# Substitutions in a minibinder against TsaE

The binder covers a patch of β-strands and adjoining loops on the tRNA threonylcarbamoyladenosine biosynthesis protein TsaE from Syntrophomonadaceae. This surface mixes nonpolar side chains with exposed backbone and charged groups, and the 64-residue minibinder lays two helices across it.

Target sequence: MDLIINSEEEMLALGKHMASLLEADDVVYLMGELGVGKTTLVRGIARARGYNGRVTSPTFTLMNIYEVDPPLYHFDFYRLETGDTFDLGLEDYLERKGISLIEWPNLTDQSLPAEALLVTISLLYDDYELARCVQITARGAKYEKKLEGLMQFVHSGHR

Starting binder sequence: MDYEGLSRSQRLNLIETAYIDMAFAGEVELAEELRRLANEGADDLERVREALDRYLEIMEAAAQ

A model of the two together, with the target as the first chain:
């Protein structure tokens, strides 16, 4: 599913819709260049689930935890090479029944879940002041159903 | 394909799409190259062309 997002407020609203469909053990992969809106989307998800603190990119810390129920585990693997993710104990967090929001995953890493929502955010016009294109795809039957539910919220008028 | 006619954001989006497709298709070497190209901002047009041409060959073969 492809969306045009025209403002930060619309990105936060997309995050709110996604949050209503996410459950414990769910995984969201987030792709896109630095500053495109990945962390803004995470902020929308976190706020909608009751987190009122600061939501920032974990590019240097590698992981942030937002203490809501279920907890949100926010990763950024932008700075990691193939194989580095096993050193982070990612499997432990995946077993903790949280929601995992993973920026810039190494998708060839077999320790990462193969089933997820995949979100790619791009600049529509090469200008950070203008619109984004947000592409959302699903891998796995439960995520396909979640994507269908999301399409009802954002495509309710037509295409 | 004329990748020089695409904007930088269009090239980057195509590389990111190809990365996802190749990673889940098990094309590990190509997926890792595509990830590196995306991290570098998709500015090396010769490497971008080679990687995306390979991606399109794989996708065409899979569609037959």
């Amino acid at each position: 599913m492809d969306l045009i997002i025209n403002s930060e407020e619309e990105m936060l609203a997309l995050g709110k819709h996604m949050a209503s469909l996410l459950e414990a053990d769910d995984v969201v992969y987030l792709m896109g260049e630095l500053g495109v809106g990945k962390t803004t989307l995470v902020r929308g998800i976190a706020r909608a689930r009751g987190y009122n603190g600061r939501v920032t990119s974990p590019t240097f810390t590698l992981m942030n935890i937002y203490e809501v129920d279920p907890p949100l585990y926010h990763f950024d693997f932008y700075r990691l090479e193939t194989g580095d993710t096993f050193d982070l104990g990612l499997e432990d967090y995946l077993e903790r029944k949280g929601i995992s929001l993973i920026e810039w995953p190494n998708l060839t890493d077999q320790s990462l879940p193969a089933e997820a929502l995949l979100v790619t955010i791009s600049l529509l016009y090469d200008d950070y002041e203008l619109a984004r294109c947000v592409q959302i795809t699903a891998r796995g039957a439960k995520y396909e159903k979640k994507l269908e539910g999301l399409m009802q919220f954002v495509h309710s008028g037509h295409r | 394909m004329d990748y020089e006619g695409l904007s930088r954001s269009q090239r980057l989006n195509l590389i990111e799409t190809a990365y996802i497709d190749m990673a889940f298709a098990g094309e590990v070497e190509l997926a890792e190259e595509l990830r590196r190209l995306a991290n570098e901002g998709a500015d090396d047009l010769e490497r971008v062309r080679e990687a995306l041409d390979r991606y399109l060959e794989i996708m065409e073969a899979a569609a037959q």

All structures and outcomes here are computed, by predicting each complex and assessing its interface, and none is measured. Each design is made from, and compared with, the parent sequence, meaning the highest-ranking binder up to that point.

## 1. E16A/R35E

The binder's E16, on helix 1, rests against target W104 and T120. Its R35, on helix 2, contacts target N106 and hydrogen-bonds to the backbone of F77, L80 and W104. E16A/R35E ranks far lower. No reliable binding arrangement emerges, and this design alone cannot separate the two effects.

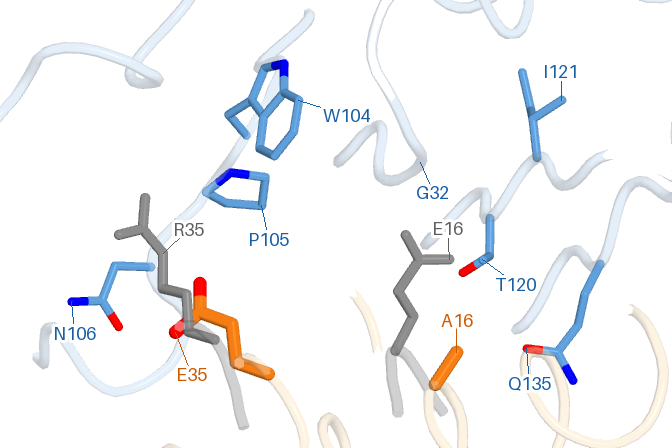
E16A/R35E near target W104, N106 and T120, with old side chains in gray, new ones in orange and target residues in blue. Each close-up shows one of several predicted models, with close polar atoms joined by dashes; some don't hold up in repeat predictions, and the text doesn't count them.

## 2. R35E

R35E alone replaces the arginine that bonds to the target's loop backbone. Predicted binding is greatly reduced, and again the binder cannot be placed with confidence. Arginine donates hydrogen bonds to carbonyl oxygens, whereas glutamate cannot and is probably repelled by them.

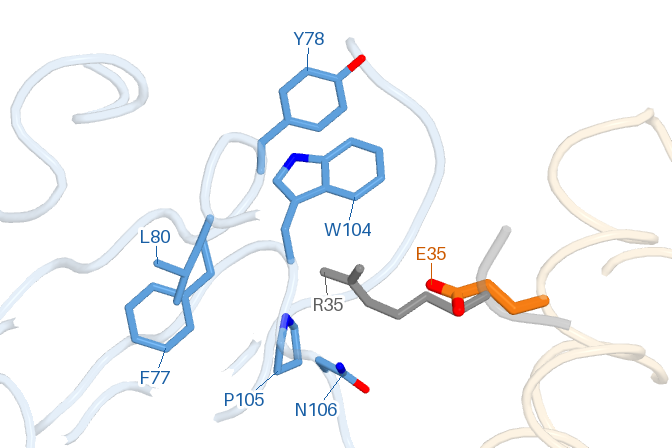
R35E beside target F77, L80 and W104.

## 3. R8V

On helix 1, R8 forms a salt bridge with target E33 and bonds through its own backbone to target D126. R8V is predicted to be harmful. Valine keeps the backbone bond, so the missing charge pair is the likely cost.

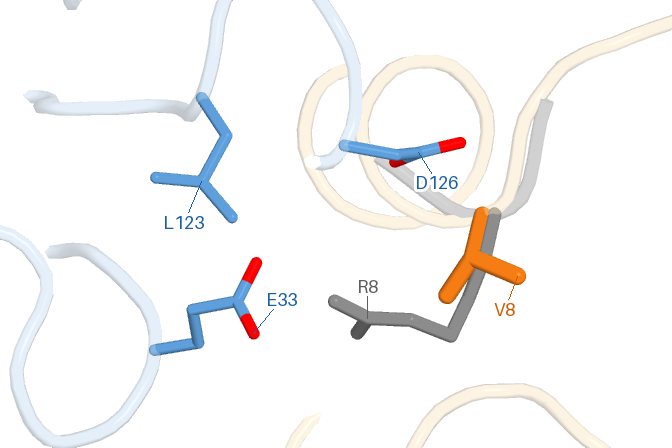
R8V with target E33, L123 and D126.

## 4. E16I

E16I puts a branched hydrocarbon where glutamate lies against target W104 and T120. The design ranks higher and becomes the parent sequence. Isoleucine retains both neighbours and adds target M31, suggesting that this site prefers a nonpolar group to a partly buried charge. Elsewhere, binder R35 gains a bond to the backbone of target P105, while binder Y19 loses contact with M31.

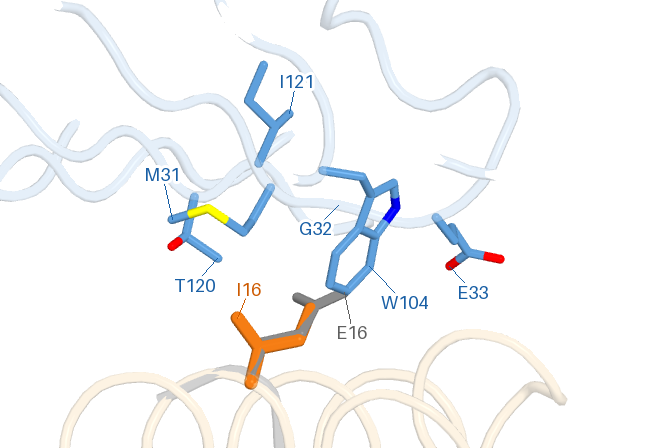
E16I among target M31, W104 and T120.

## 5. R8K/I20E

R8K/I20E alters both the partner of target E33 and a helix 1 isoleucine lying against target M31 and L118. The pair is predicted to be strongly deleterious. The model finds no dependable placement for the binder. Lysine preserves the positive charge, making a carboxylate among hydrophobic residues the likelier cause, although neither substitution is isolated.

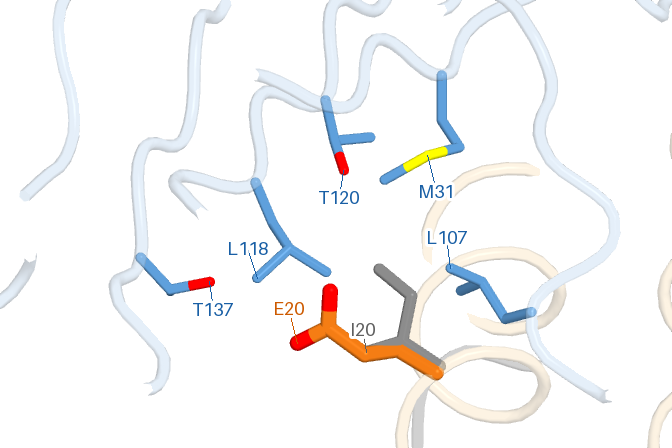
I20E near target M31, L107 and L118, with the variant superimposed on the earlier design's pose.

## 6. I20Y

I20Y exchanges the same isoleucine, beside target M31 and L118, for an aromatic residue. Predicted binding is improved, and the substitution is carried forward. Tyrosine keeps both contacts, reaches target L107 and hydrogen-bonds to the backbone of V119. Its ring plausibly fills the hydrophobic site while its hydroxyl finds a polar partner. Binder N13 and N39 also gain hydrogen bonds, although I16 loses contact with target W104.

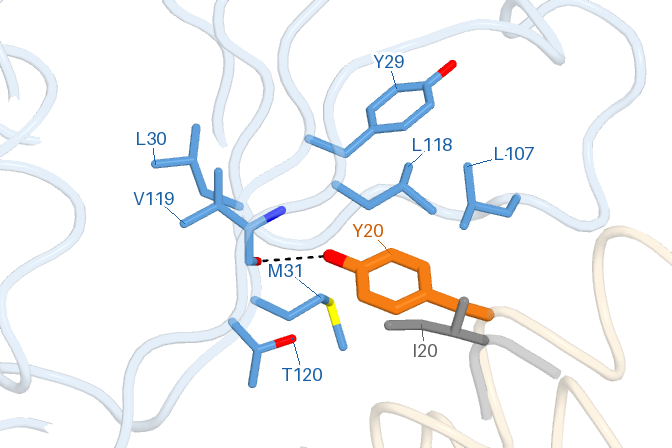
I20Y with target M31, L107, L118 and V119.

## 7. Y19Q

The neighbouring binder residue, Y19, lies against target M31 and L107 and bonds to the backbone of P105 and L107. With Y19Q, the design ranks much lower. Glutamine only grazes M31 and P105, and binder Y20 and N39 lose their hydrogen bonds to target V119 and Y78. The tyrosine may therefore steady the wider interface as well as its own site.

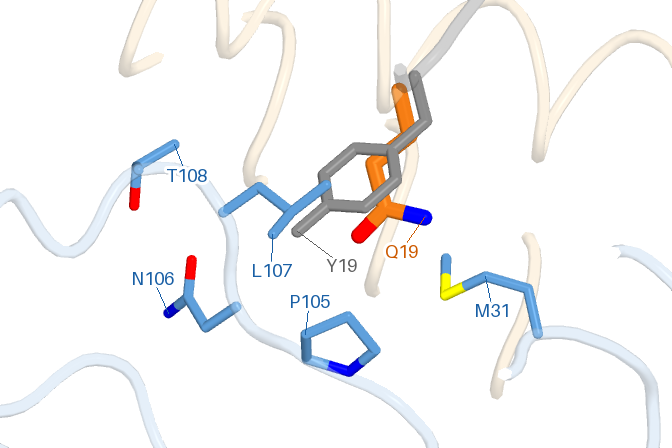
Y19Q beside target M31, P105 and L107.

## 8. I16E/F24L

I16E/F24L restores glutamate next to target M31 and T120, and shrinks the helix 1 phenylalanine that contacts target L107, A114, L118 and R139. Predicted binding is sharply reduced, with no trustworthy arrangement of the complex. Reversing the earlier gain at position 16 probably contributes, but the share due to F24L is unknown.

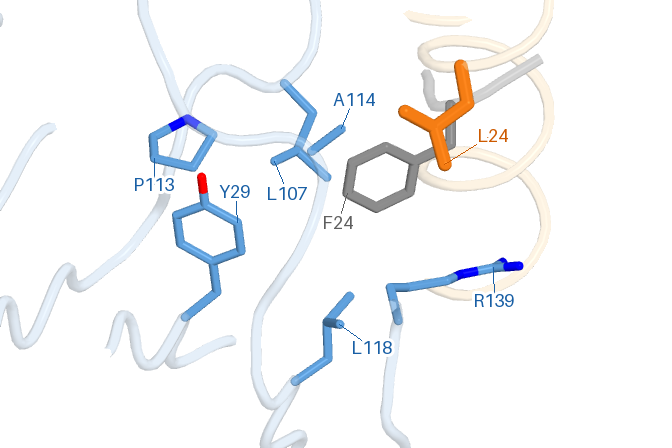
F24L among target L107, A114, L118 and R139.

## 9. N13F/Y20H

On helix 1, N13 hydrogen-bonds to target S122, while Y20 spans target M31, L107 and L118 and bonds to V119. N13F/Y20H is predicted to be very harmful. Phenylalanine trades the S122 bond for contact with target T120 and Q135, and histidine loses M31 and the V119 bond. Either loss could underlie the result.

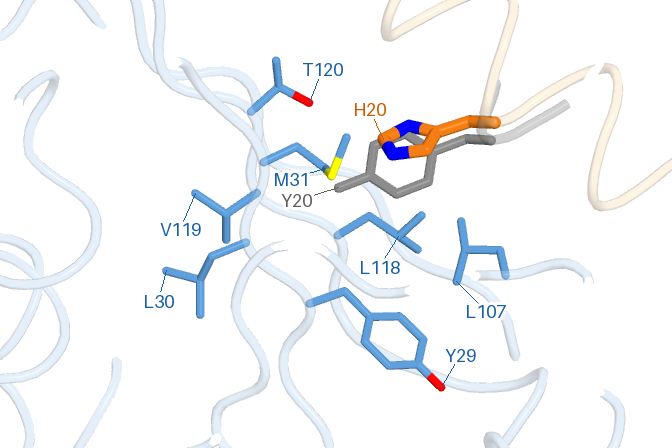
Y20H with target M31, L107, L118 and V119.

## 10. F24Q/N39Y

F24Q/N39Y replaces the ring beside target L107, A114, L118 and R139, together with a helix 2 asparagine that bonds to target Y78 and touches W104. This combination ranks far below the parent sequence. Q24 keeps only R139, now with a hydrogen bond, and Y39 touches Y78 and W104 without bonding to them. A new salt bridge from binder D21 to target R139 apparently cannot offset the combined losses.

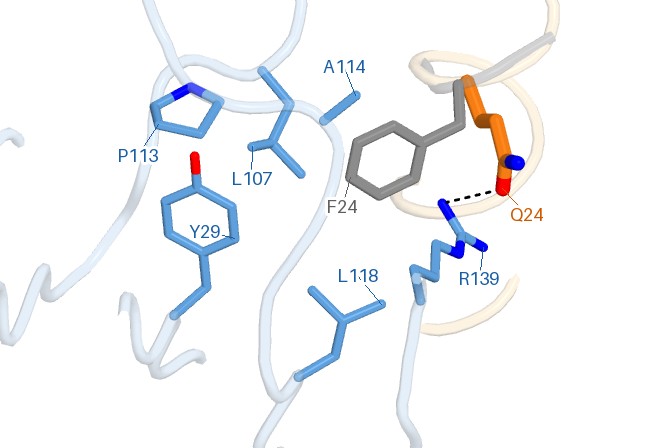
F24Q near target L107, L118 and R139.

## 11. F24I

F24I changes only the phenylalanine that meets target L107, A114, L118 and R139, keeping the position nonpolar. Predicted binding is greatly reduced. Isoleucine reaches R139 alone, and binder N39 loses its bond to the backbone of target Y78. Hydrophobicity seems insufficient here without the ring's reach and shape.

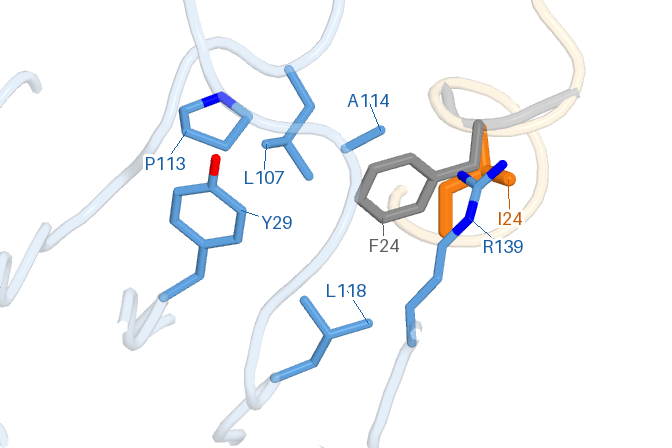
F24I with target L107, A114, L118 and R139.

## 12. S7H

S7 lies in a binder loop and just brushes target D126. S7H is predicted to be neutral and is not retained. Histidine makes equally little contact, presumably because the position is at the rim of the interface.

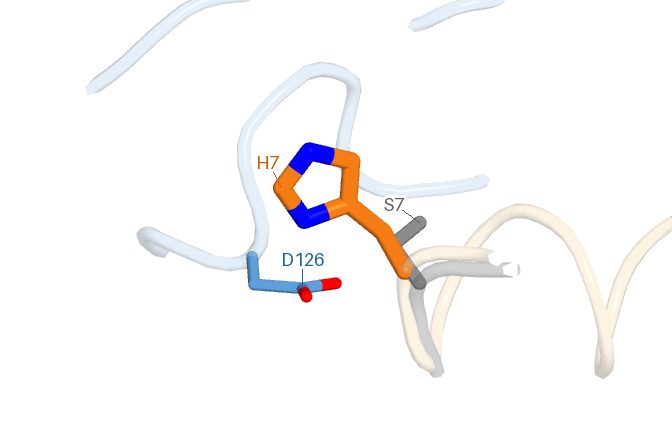
S7H beside target D126.

## 13. N13R/N39L

N13R/N39L replaces two binder asparagines, one bonded to target S122, the other bonded to target Y78 and resting on W104. The pair is predicted to be beneficial, and both substitutions enter the parent sequence. R13 keeps the S122 bond, lies along target S122 and C133, and bonds to the backbone of L123. L39 gives up the hydrogen bonds but stays against both aromatic rings. Arginine's longer reach and leucine's nonpolar surface may each help, but their contributions are not separated.

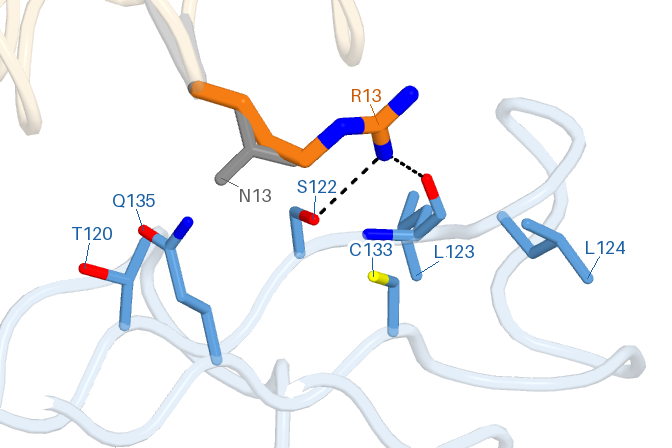
N13R with target S122, L123 and C133.

## 14. I16Q

I16Q introduces an amide where isoleucine contacts target M31 and T120. It ranks lower. Glutamine preserves both contacts and even bonds to the backbone of target G32. As with glutamate at this position, the cost of removing a polar group from water probably exceeds what it recovers.

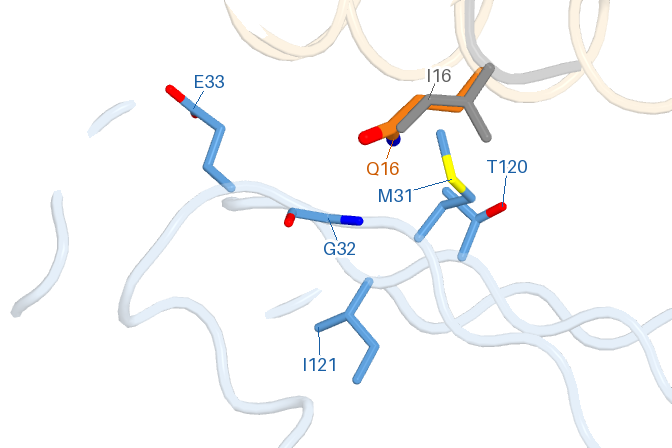
I16Q among target M31, G32 and T120.

## 15. E32K

The binder's E32, on helix 2, hydrogen-bonds to target T82 and T108, and E32K reverses its charge. Predicted binding is essentially unchanged, and the parent sequence keeps glutamate. Lysine makes only glancing contact with T108, which suggests that the lost bonds contribute little.

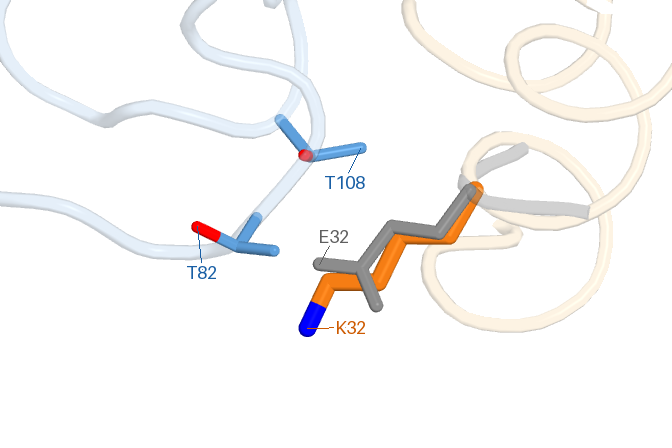
E32K near target T82 and T108.

## 16. L12N/F24W

On helix 1, L12 scarcely meets target E33, while F24 now contacts target Y29 as well as L107, A114, L118 and R139. L12N/F24W is predicted to be strongly deleterious. N12 bonds to E33, and W24 keeps every neighbour except Y29, but binder R13 and E32 lose their bonds to target L123 and T108. The bulkier ring may shift the binder, although L12N could also be responsible.

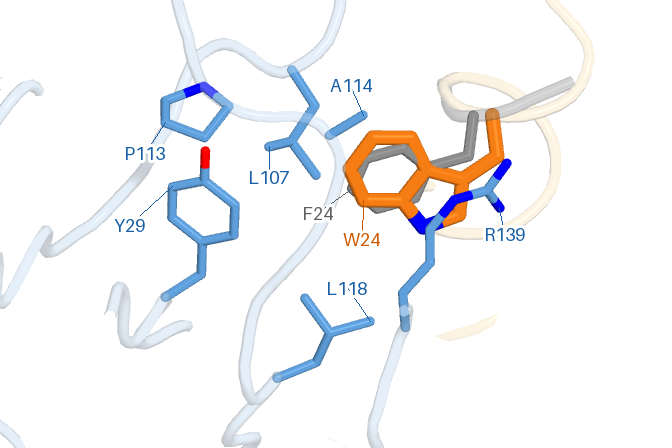
F24W with target Y29, L107, L118 and R139.

## 17. Y20I/L39F

Y20I/L39F removes the tyrosine bonded to target V119 and enlarges the leucine lying against target Y78 and W104. Predicted binding is reduced. I20 keeps target M31 and L118 but loses L107 and the backbone bond, whereas F39 has the same partners as leucine. The earlier gain from I20Y points to the reversal as a likely cause, leaving the effect of L39F uncertain.

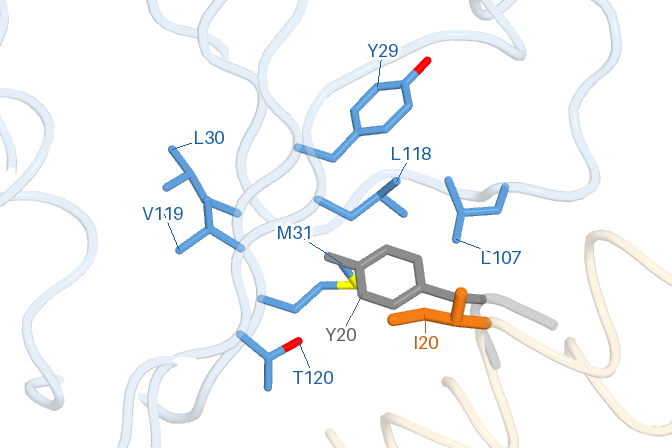
Y20I among target M31, L107, L118 and V119.

## 18. L39R

L39R puts a long, charged side chain in place of the leucine beside target Y78 and W104. It ranks about level with the parent sequence and is not carried forward. Arginine keeps both contacts, bonds to the backbone of target Y78 and L80, and forms a salt bridge with E81. These additions may only repay the cost of desolvating and ordering it.

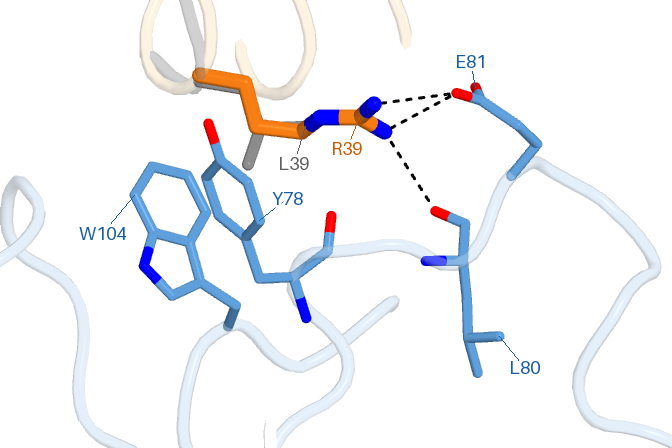
L39R with target Y78, L80, E81 and W104.

## 19. F24E

F24E substitutes an acid for the ring surrounded by target Y29, L107, A114, L118 and R139. The change is predicted to be harmful. Glutamate forms a salt bridge with R139 but loses the other neighbours, so the charge pair appears to compensate only partly for the lost hydrophobic contact.

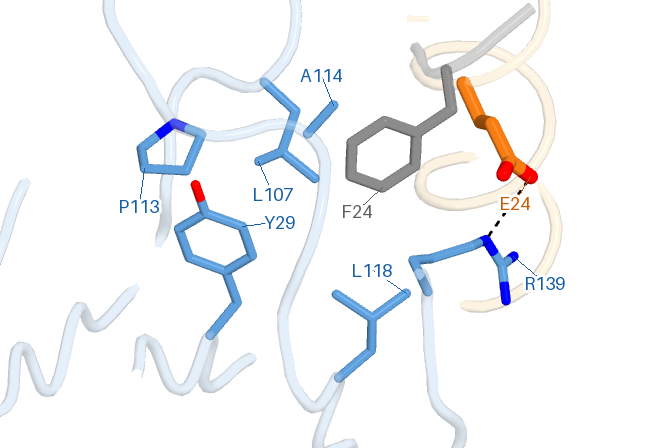
F24E near target Y29, L107, L118 and R139.

## The final design and what the target favors

The best sequence overall is design 13, which carries N13R/E16I/I20Y/N39L. It ranks far higher than the starting binder, and its interface is predicted with confidence.

Final binder sequence: MDYEGLSRSQRLRLIITAYYDMAFAGEVELAEELRRLALEGADDLERVREALDRYLEIMEAAAQ

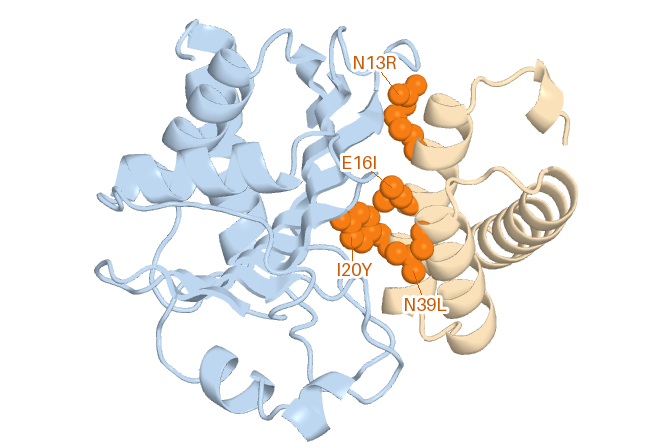
The whole final complex, with the target in pale blue, the binder in pale orange and the side chains that differ from the start as orange spheres.

The predictions favor a hydrophobic face on helix 1 that covers target M31, L107 and L118. On that face, position 16 does better with isoleucine than with glutamate or glutamine. Positions 19 and 20 favor tyrosine, which combines ring contact with hydrogen bonding to the target backbone. Position 24 favors phenylalanine, as every design that replaces it ranks lower.

Around this core, the predictions favor arginine at binder position 35, facing the target's loop backbone, and at position 8, paired with target E33. Arginine at 13 and leucine at 39 are favored together, and position 39 also accepts arginine against target Y78 and W104. Binder positions 7 and 32 tolerate the substitutions tried.

The predictions argue against acidic residues at binder positions 16, 24 and 35, and probably at 20. They also disfavor trading nonpolar contact in the core for an extra hydrogen bond or salt bridge.